# Designing a minibinder for a Bacteroidales sensor of an ECF-type sigma factor

Target sequence: MKKVSLIILMVGFGFSLFAQSGKLSEDKRKEFEAQKVAFFTQEMDLTPEEATKFWPLYNEMQQKIRVENDKIRDLTCRKDKKEVPEVTEQQALKNLEIMLSAEQAVRDIKKEYIEKLTKALSAKKVWMMIEAEQKFHHQLWKKMGKYPAPAQK

Starting binder: GHEFSEDDIEEYMIIMEYFQDDPDEMIELFEKLLEAVKGDKELLKLVKEMMEENRKYFPGVWDEFQEMFEEYLNQ

Modelled complex:
Amino acid sequence: MKKVSLIILMVGFGFSLFAQSGKLSEDKRKEFEAQKVAFFTQEMDLTPEEATKFWPLYNEMQQKIRVENDKIRDLTCRKDKKEVPEVTEQQALKNLEIMLSAEQAVRDIKKEYIEKLTKALSAKKVWMMIEAEQKFHHQLWKKMGKYPAPAQK
Amino acid sequence: GHEFSEDDIEEYMIIMEYFQDDPDEMIELFEKLLEAVKGDKELLKLVKEMMEENRKYFPGVWDEFQEMFEEYLNQ
Repeated sequence: MKKVSLIILMVGFGFSLFAQSGKLSEDKRKEFEAQKVAFFTQEMDLTPEEATKFWPLYNEMQQKIRVENDKIRDLTCRKDKKEVPEVTEQQALKNLEIMLSAEQAVRDIKKEYIEKLTKALSAKKVWMMIEAEQKFHHQLWKKMGKYPAPAQK
Repeated sequence: GHEFSEDDIEEYMIIMEYFQDDPDEMIELFEKLLEAVKGDKELLKLVKEMMEENRKYFPGVWDEFQEMFEEYLNQ
């Protein structure tokens, strides 16, 4: 029993560690998500019924915002900082239109989901969500160092 | 705590991923990580390896991260 268990664990563990550091990150991601869920649930005083309504809407809002922010980030991403290609006037006009359109879309998404969350829960709970986000961000910054977290936008 | 390890760097990466919709915050967090490890060449190598292995989580800031890393490596 002891000999067989030790051999199996050492071989399996060794292969897993050698393969990917990203796999170790997956356990940390699950832990982080659990921490976020627990923090918001406590700060918003969510009942089980309220949590069932809250999380799908919140996660959907966050994903939609991410899609729009990705468009903005793609406009400013460069492959090589040593050589920056010069944009044409037409490409610059297009980039400005994409940027402004994505920024407007983020505002529209926030408005839509704040309205949905208010109807599903209440305006008071949505305000508690705003405060919980700010507190969670501050907690993360405090964990990462002595510097204060940036102000919530 | 205050002693940096692979676990600490991994936690930094996950927290930076959480802020991926805020590129300025991701960049600031990466700067804090580099400041924390800048005197330790082994930790700097580990940060580089973990950045490269998790590149898909940082698409919009990758070139900025590379430039910052090279600046700290040359100090």

Every structure and outcome here is a computational prediction, judged at the modelled interface rather than measured.

## Round 1

Problem: Binder I14 lies against target K28, R29 and F32, while binder E25 and P59 only graze target W141 and R73, respectively. What follows from I14E, E25Y and P59W?

Solution: Predicted affinity decreases sharply, and the starting binder remains the parent sequence. No reliable bound arrangement emerges. Putting a charge beside target F32 may be costly, but any of the substitutions could contribute.

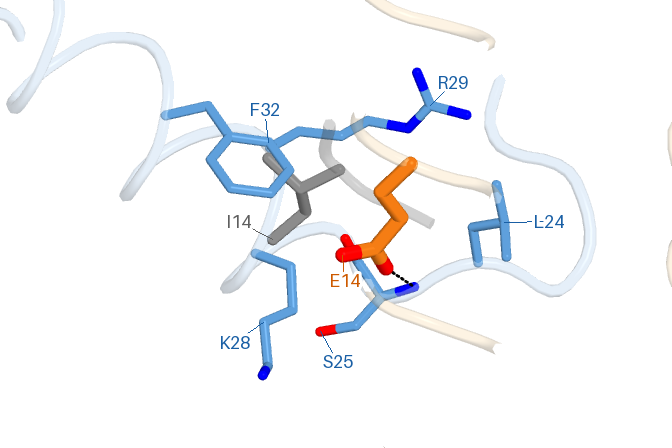
I14E near target K28, R29 and F32, with the old side chain gray, the new one orange and target residues blue. Only one of the repeated predictions is pictured each time, with dashes for its possible hydrogen bonds; only those that persist from model to model count as bonds in the text.

## Round 2

Problem: Binder D24 makes no lasting target contact, and E25 brushes target W141. How do D24K and E25D fare?

Solution: Predicted binding is essentially unchanged, so neither is kept. K24 also finds no partner. The binder shifts, bringing its D25 and F19 against target W141 without evident benefit.

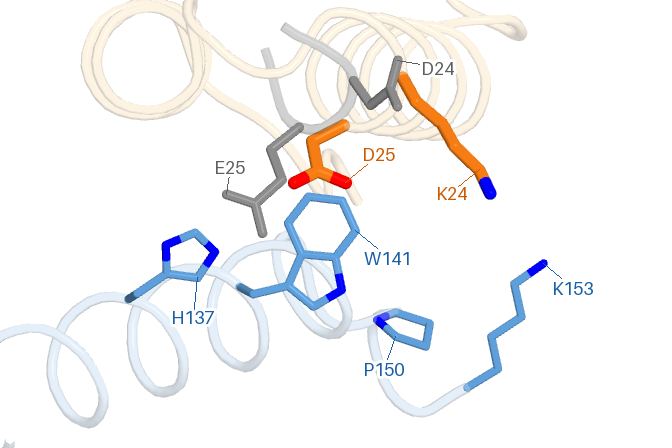
E25D and D24K, shown with target H137, W141 and P150.

## Round 3

Problem: Binder E11 forms a salt bridge with target K143, and E25 sits at the edge of target W141. What do E11K and E25Q do?

Solution: The pair is expected to reduce affinity greatly and is discarded. The complex can no longer be modelled with confidence. E11K plausibly turns attraction to target K143 into repulsion, although its effect is not separated from that of E25Q.

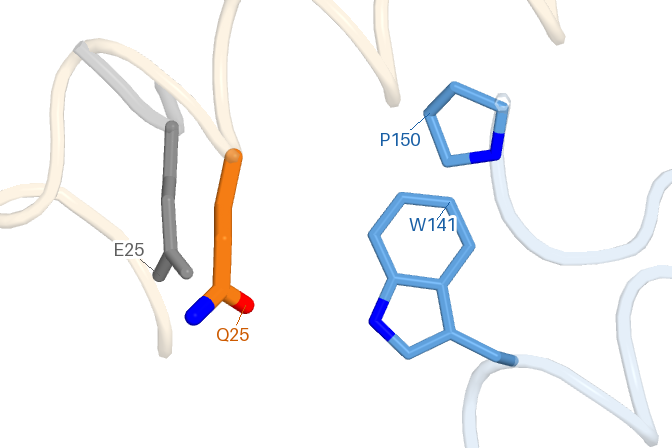
E25Q beside target W141 and P150.

## Round 4

Problem: Binder E25 has only a glancing contact with target W141. What happens with E25V alone?

Solution: The variant is about level by the score, and the parent sequence stands. In a shifted pose, valine rests on target W141 and binder P59 meets target R73. Position 25 apparently has little need of its charge.

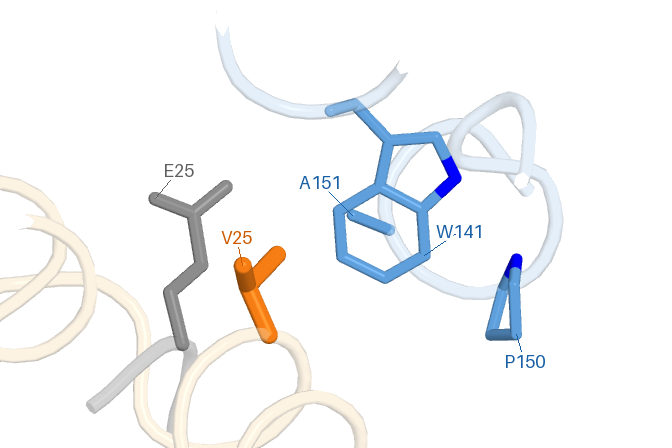
E25V with target W141, P150 and A151.

## Round 5

Problem: Binder E6 has no regular target partner, and P59, in a loop, skims target R73. What is the effect of E6K with P59E?

Solution: Predicted affinity increases, and this becomes the parent sequence. K6 makes no stable contact, and E59 only grazes target R73 and C77. The binder moves, however, so that its I15 reaches target F32 and K143 and its F19 reaches target W141. Better seating of these hydrophobic side chains may explain the gain, though neither substitution can claim it alone.

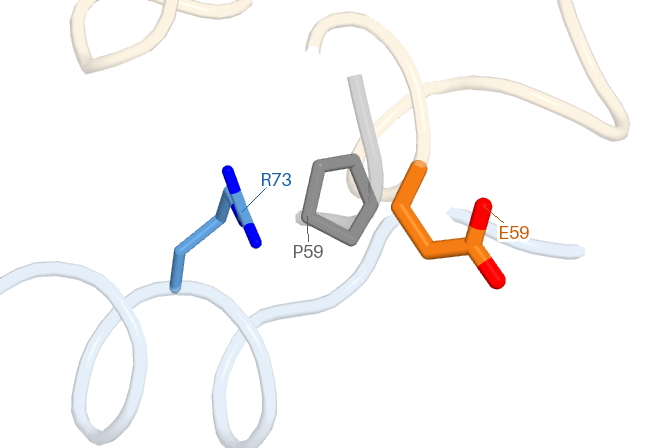
P59E near target R73.

## Round 6

Problem: Binder I15 nestles among target F32, L140, K143 and M144, while A36 lightly touches target P148. What comes of I15V and A36L?

Solution: Expected affinity hardly moves, and the pair is set aside. The pose shifts, and the shorter valine retains target L140 and M144 but loses F32 and K143. L36 finds no consistent partner, and binder F4 leaves target P148. The substitutions could be individually neutral or could offset each other.

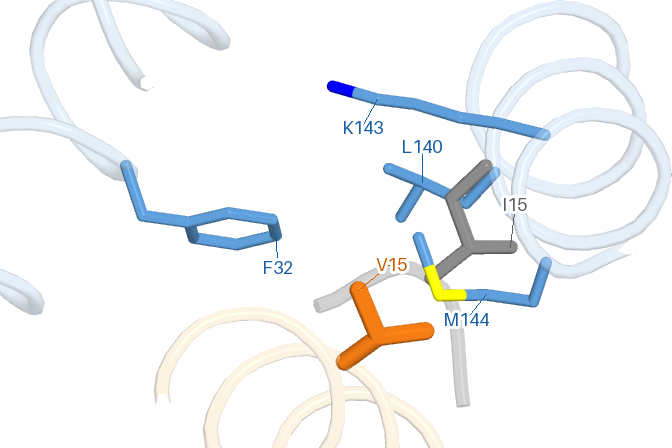
I15V among target F32, L140, K143 and M144.

## Round 7

Problem: Binder D7 contacts target K28, E35 contacts target P150, and G60 brushes target R73 and C77. How does the binder respond to D7E, E35K and G60E?

Solution: The set is predicted to diminish binding and is dropped. E7 keeps target K28, K35 loosens from target P150, and E60 settles against target C77. Binder D21 gains a hydrogen bond to target N69, but binder I15 loses target F32 and K143. Replacing a flexible loop glycine might disturb the fit, though the cause is not isolated.

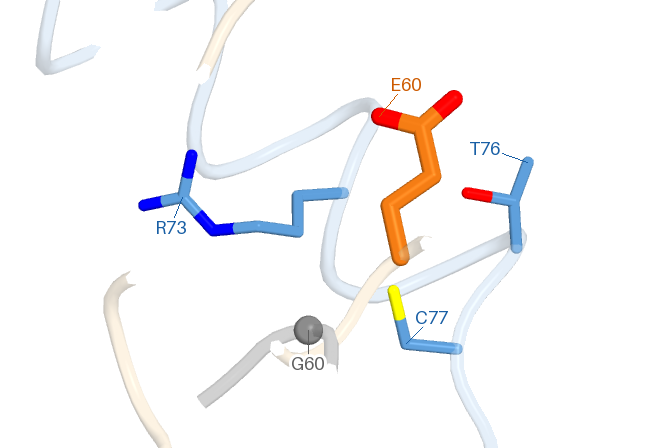
G60E alongside target R73, T76 and C77.

## Round 8

Problem: Binder K6, in the first helix, holds no persistent contact with the target. What does K6W do?

Solution: It is expected to hurt, so lysine stays. Tryptophan reaches target L24, and binder Y12 hydrogen-bonds to the backbone of target M144. Meanwhile, binder F4 loses target P148, and I15 loses target F32 and K143. The bulky ring seems to buy a peripheral contact at the expense of more useful ones.

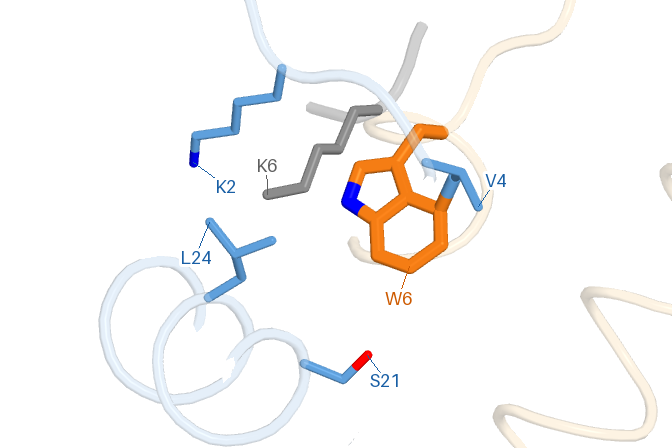
K6W with target K2, V4, S21 and L24.

## Round 9

Problem: Binder I14 rests on target K28, R29 and F32, E25 now on target W141, and Y57 on target R29. What results from I14E, E25Y and Y57L?

Solution: The variant is far inferior by the score and is not kept. E14 retains the same neighbours, but Y25 and L57 disengage. The pose shifts and new hydrogen bonds form, while binder F19 loses target W141, I15 loses target K143, and F4 loses target P148. Glutamate probably suits target F32 poorly. Still, both rounds containing I14E also contain E25Y, so their effects cannot be untangled.

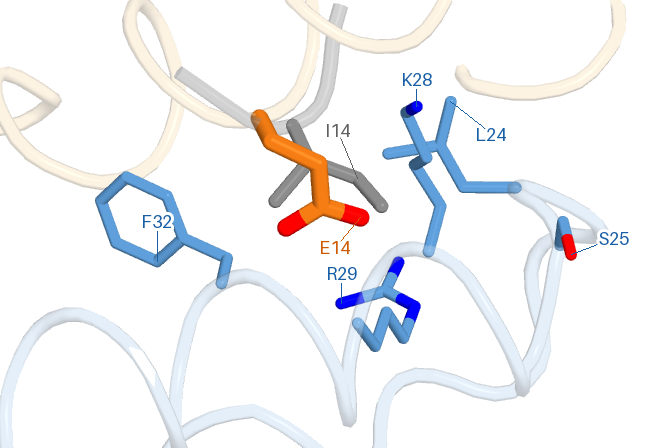
I14E with target L24, S25, K28, R29 and F32.

## Round 10

Problem: Binder H2 has no settled partner, E28 leans on target W141, and K32 on target P150. Where do H2W, E28I and K32L lead?

Solution: Predicted affinity decreases, leaving the parent sequence in place. W2 meets target Y147 and P148, while I28 and L32 both touch target W141. The pose shifts and hydrogen bonds rearrange, with binder F4 losing target P148, I15 losing target K143, and N54 losing target R29. The added hydrophobic contacts apparently fail to compensate.

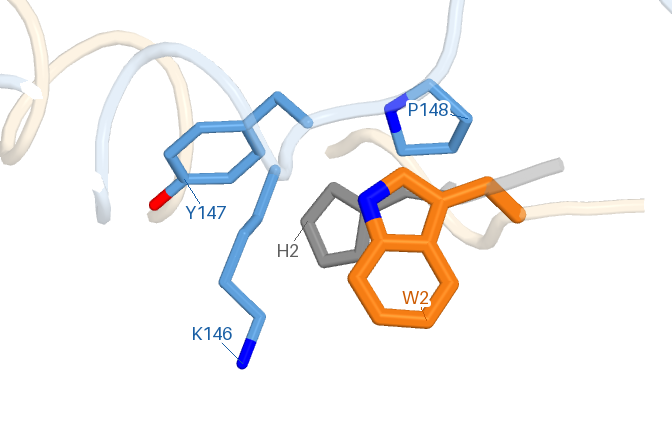
H2W next to target K146, Y147 and P148.

## Round 11

Problem: Binder A36, in the second helix, just reaches target P148. What does A36L do on its own?

Solution: It is predicted to boost binding and joins the parent sequence. Leucine lies against target A149, and binder K32 gains target G145, although binder F4 loses target P148. A longer side chain probably reaches this target loop better. Since round 6 tested A36L on the same parent sequence, I15V appears to have cancelled the benefit there.

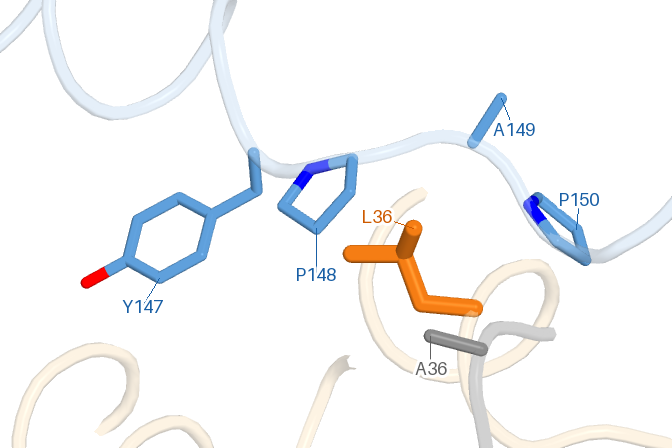
A36L beside target Y147, P148, A149 and P150.

## Round 12

Problem: Binder Y12 contacts target M144 and Y147, Q20 touches target R66 and hydrogen-bonds to R73, and L36 rests on target A149. How do Y12K, Q20R and L36Q fare?

Solution: Together they are expected to enhance affinity, and all are carried forward. K12 hydrogen-bonds to the backbone of target K143, M144 and K146. Q36 does likewise with target M144 and G145, and lies against Y147. A target helix ends here, and its exposed carbonyls probably welcome such donors. Binder H2, F4 and M16 gain contacts, while D8, E11 and I15 lose some. R20 sits near the like charges of target R66 and R73, so it may merely be tolerated. No substitution is tested separately.

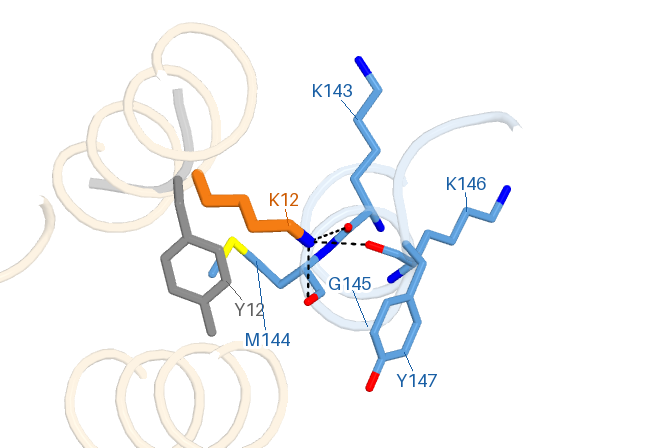
Y12K with target K143, M144, G145, K146 and Y147.

## Round 13

Problem: Binder E10 lies along target L24 and K28. What is the consequence of E10V?

Solution: The substitution is expected to reduce affinity, and glutamate stays. Valine touches the same residues but offers no negative charge to target K28, which may matter. Further away, binder H2 loses target Y147, and binder K12 and Q36 lose their bonds to the backbone of target M144 and G145, respectively.

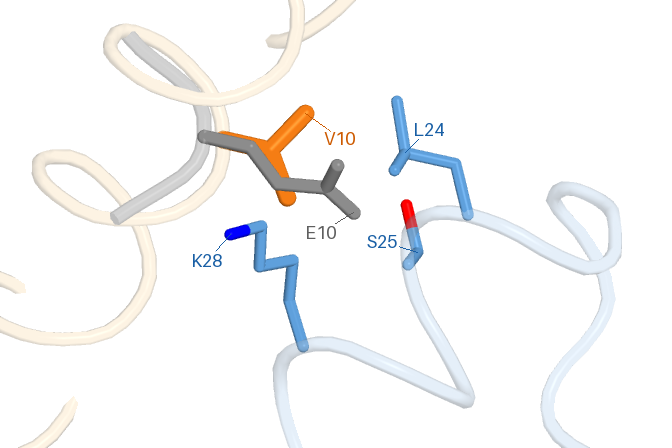
E10V near target L24, S25 and K28.

## Round 14

Problem: Binder D7 also sits against target K28. What does D7S change?

Solution: Predicted affinity holds roughly steady, and the parent sequence is retained. Serine hydrogen-bonds to target K28, and binder P23 gains target C77. A charge at position 7 seems dispensable.

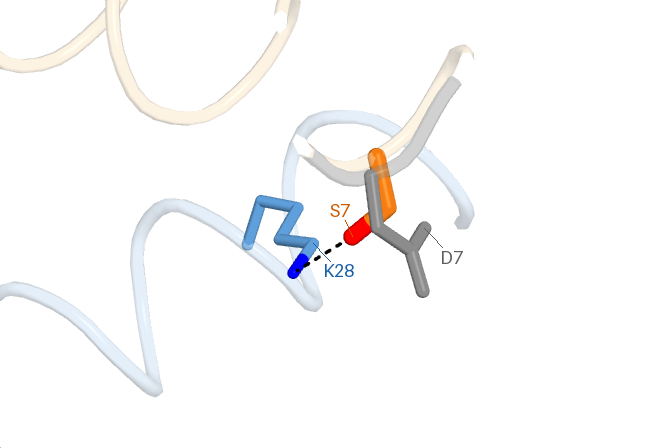
D7S beside target K28.

## Round 15

Problem: Binder K32 now lies against target W141. How does the conservative K32R perform?

Solution: It is inferior by the score and is not adopted. Arginine keeps that contact and adds a hydrogen bond to the backbone of target W141. However, binder H2 and F4 lose target Y147, and binder K12 loses its bond to target M144. The broader side chain may unsettle the fit of the adjoining target loop.

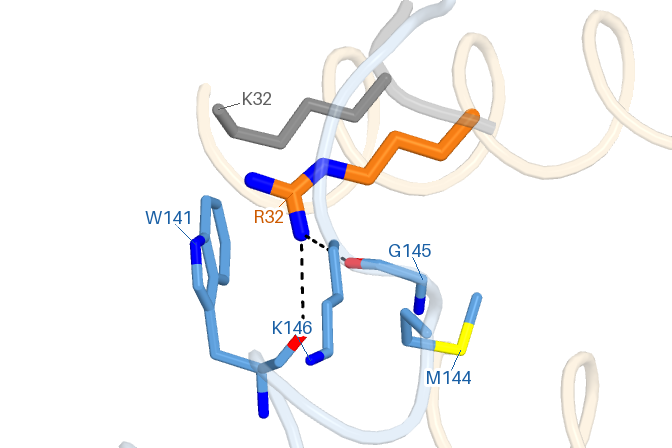
K32R with target W141, M144, G145 and K146.

## Round 16

Problem: Binder F4 touches target Y147 and P148, D7 touches target K28, and E53 touches target S21 and G22. What follows from F4M, D7I and E53H?

Solution: Little changes in predicted binding, so the parent sequence stays. M4 disengages, I7 keeps target K28, and H53 contacts target F18 and G22. Binder E25 gains a hydrogen bond to target W141, while binder Q36 loses one to target G145. These positions may be permissive, or their effects may cancel.

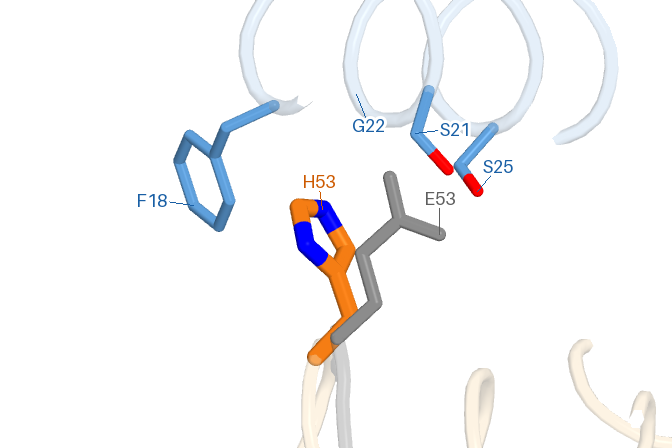
E53H with target F18, S21, G22 and S25.

## What the target wants

The best design comes from round 12: GHEFSKDDIEEKMIIMEYFRDDPDEMIELFEKLLEQVKGDKELLKLVKEMMEENRKYFEGVWDEFQEMFEEYLNQ

It carries E6K, Y12K, Q20R, A36Q and P59E, has a confidently modelled interface, and is far superior to the start by the score.

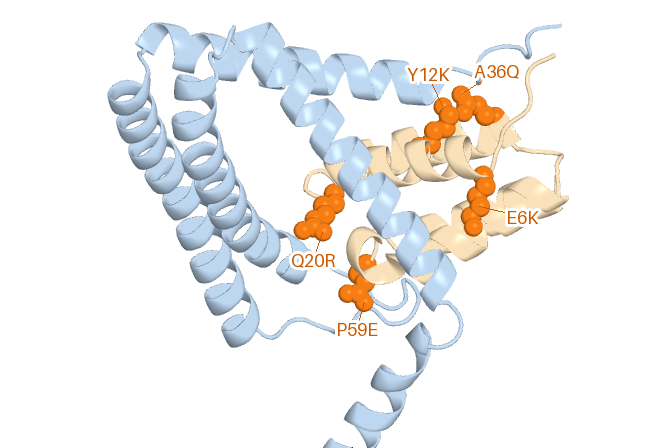
The final complex, with the target pale blue, the binder pale orange and side chains that differ from the start as orange spheres.

The predictions favor a hydrophobic core of binder I14, I15, Y18, F19 and L29 against target F32, F136, L140, W141 and M144. Isoleucine looks preferable to valine at position 15, while Y18, F19 and L29 are never varied.

Around that core, the favored design places acids near target bases: binder E10 by target K28, E11 by target K143, and E17 by target R29. It also offers long hydrogen-bond donors, binder K12 and Q36, to the target backbone from K143 to K146, and keeps lysine rather than arginine at binder position 32. Binder position 7 accepts serine, and position 25 accepts valine or aspartate.

The predictions argue against K6W, E10V and K32R individually, and against combinations containing E11K or the I14E and E25Y pair. Above all, they discourage adding a local contact that loosens binder I15 or the hold on the target's M144 to P148 stretch.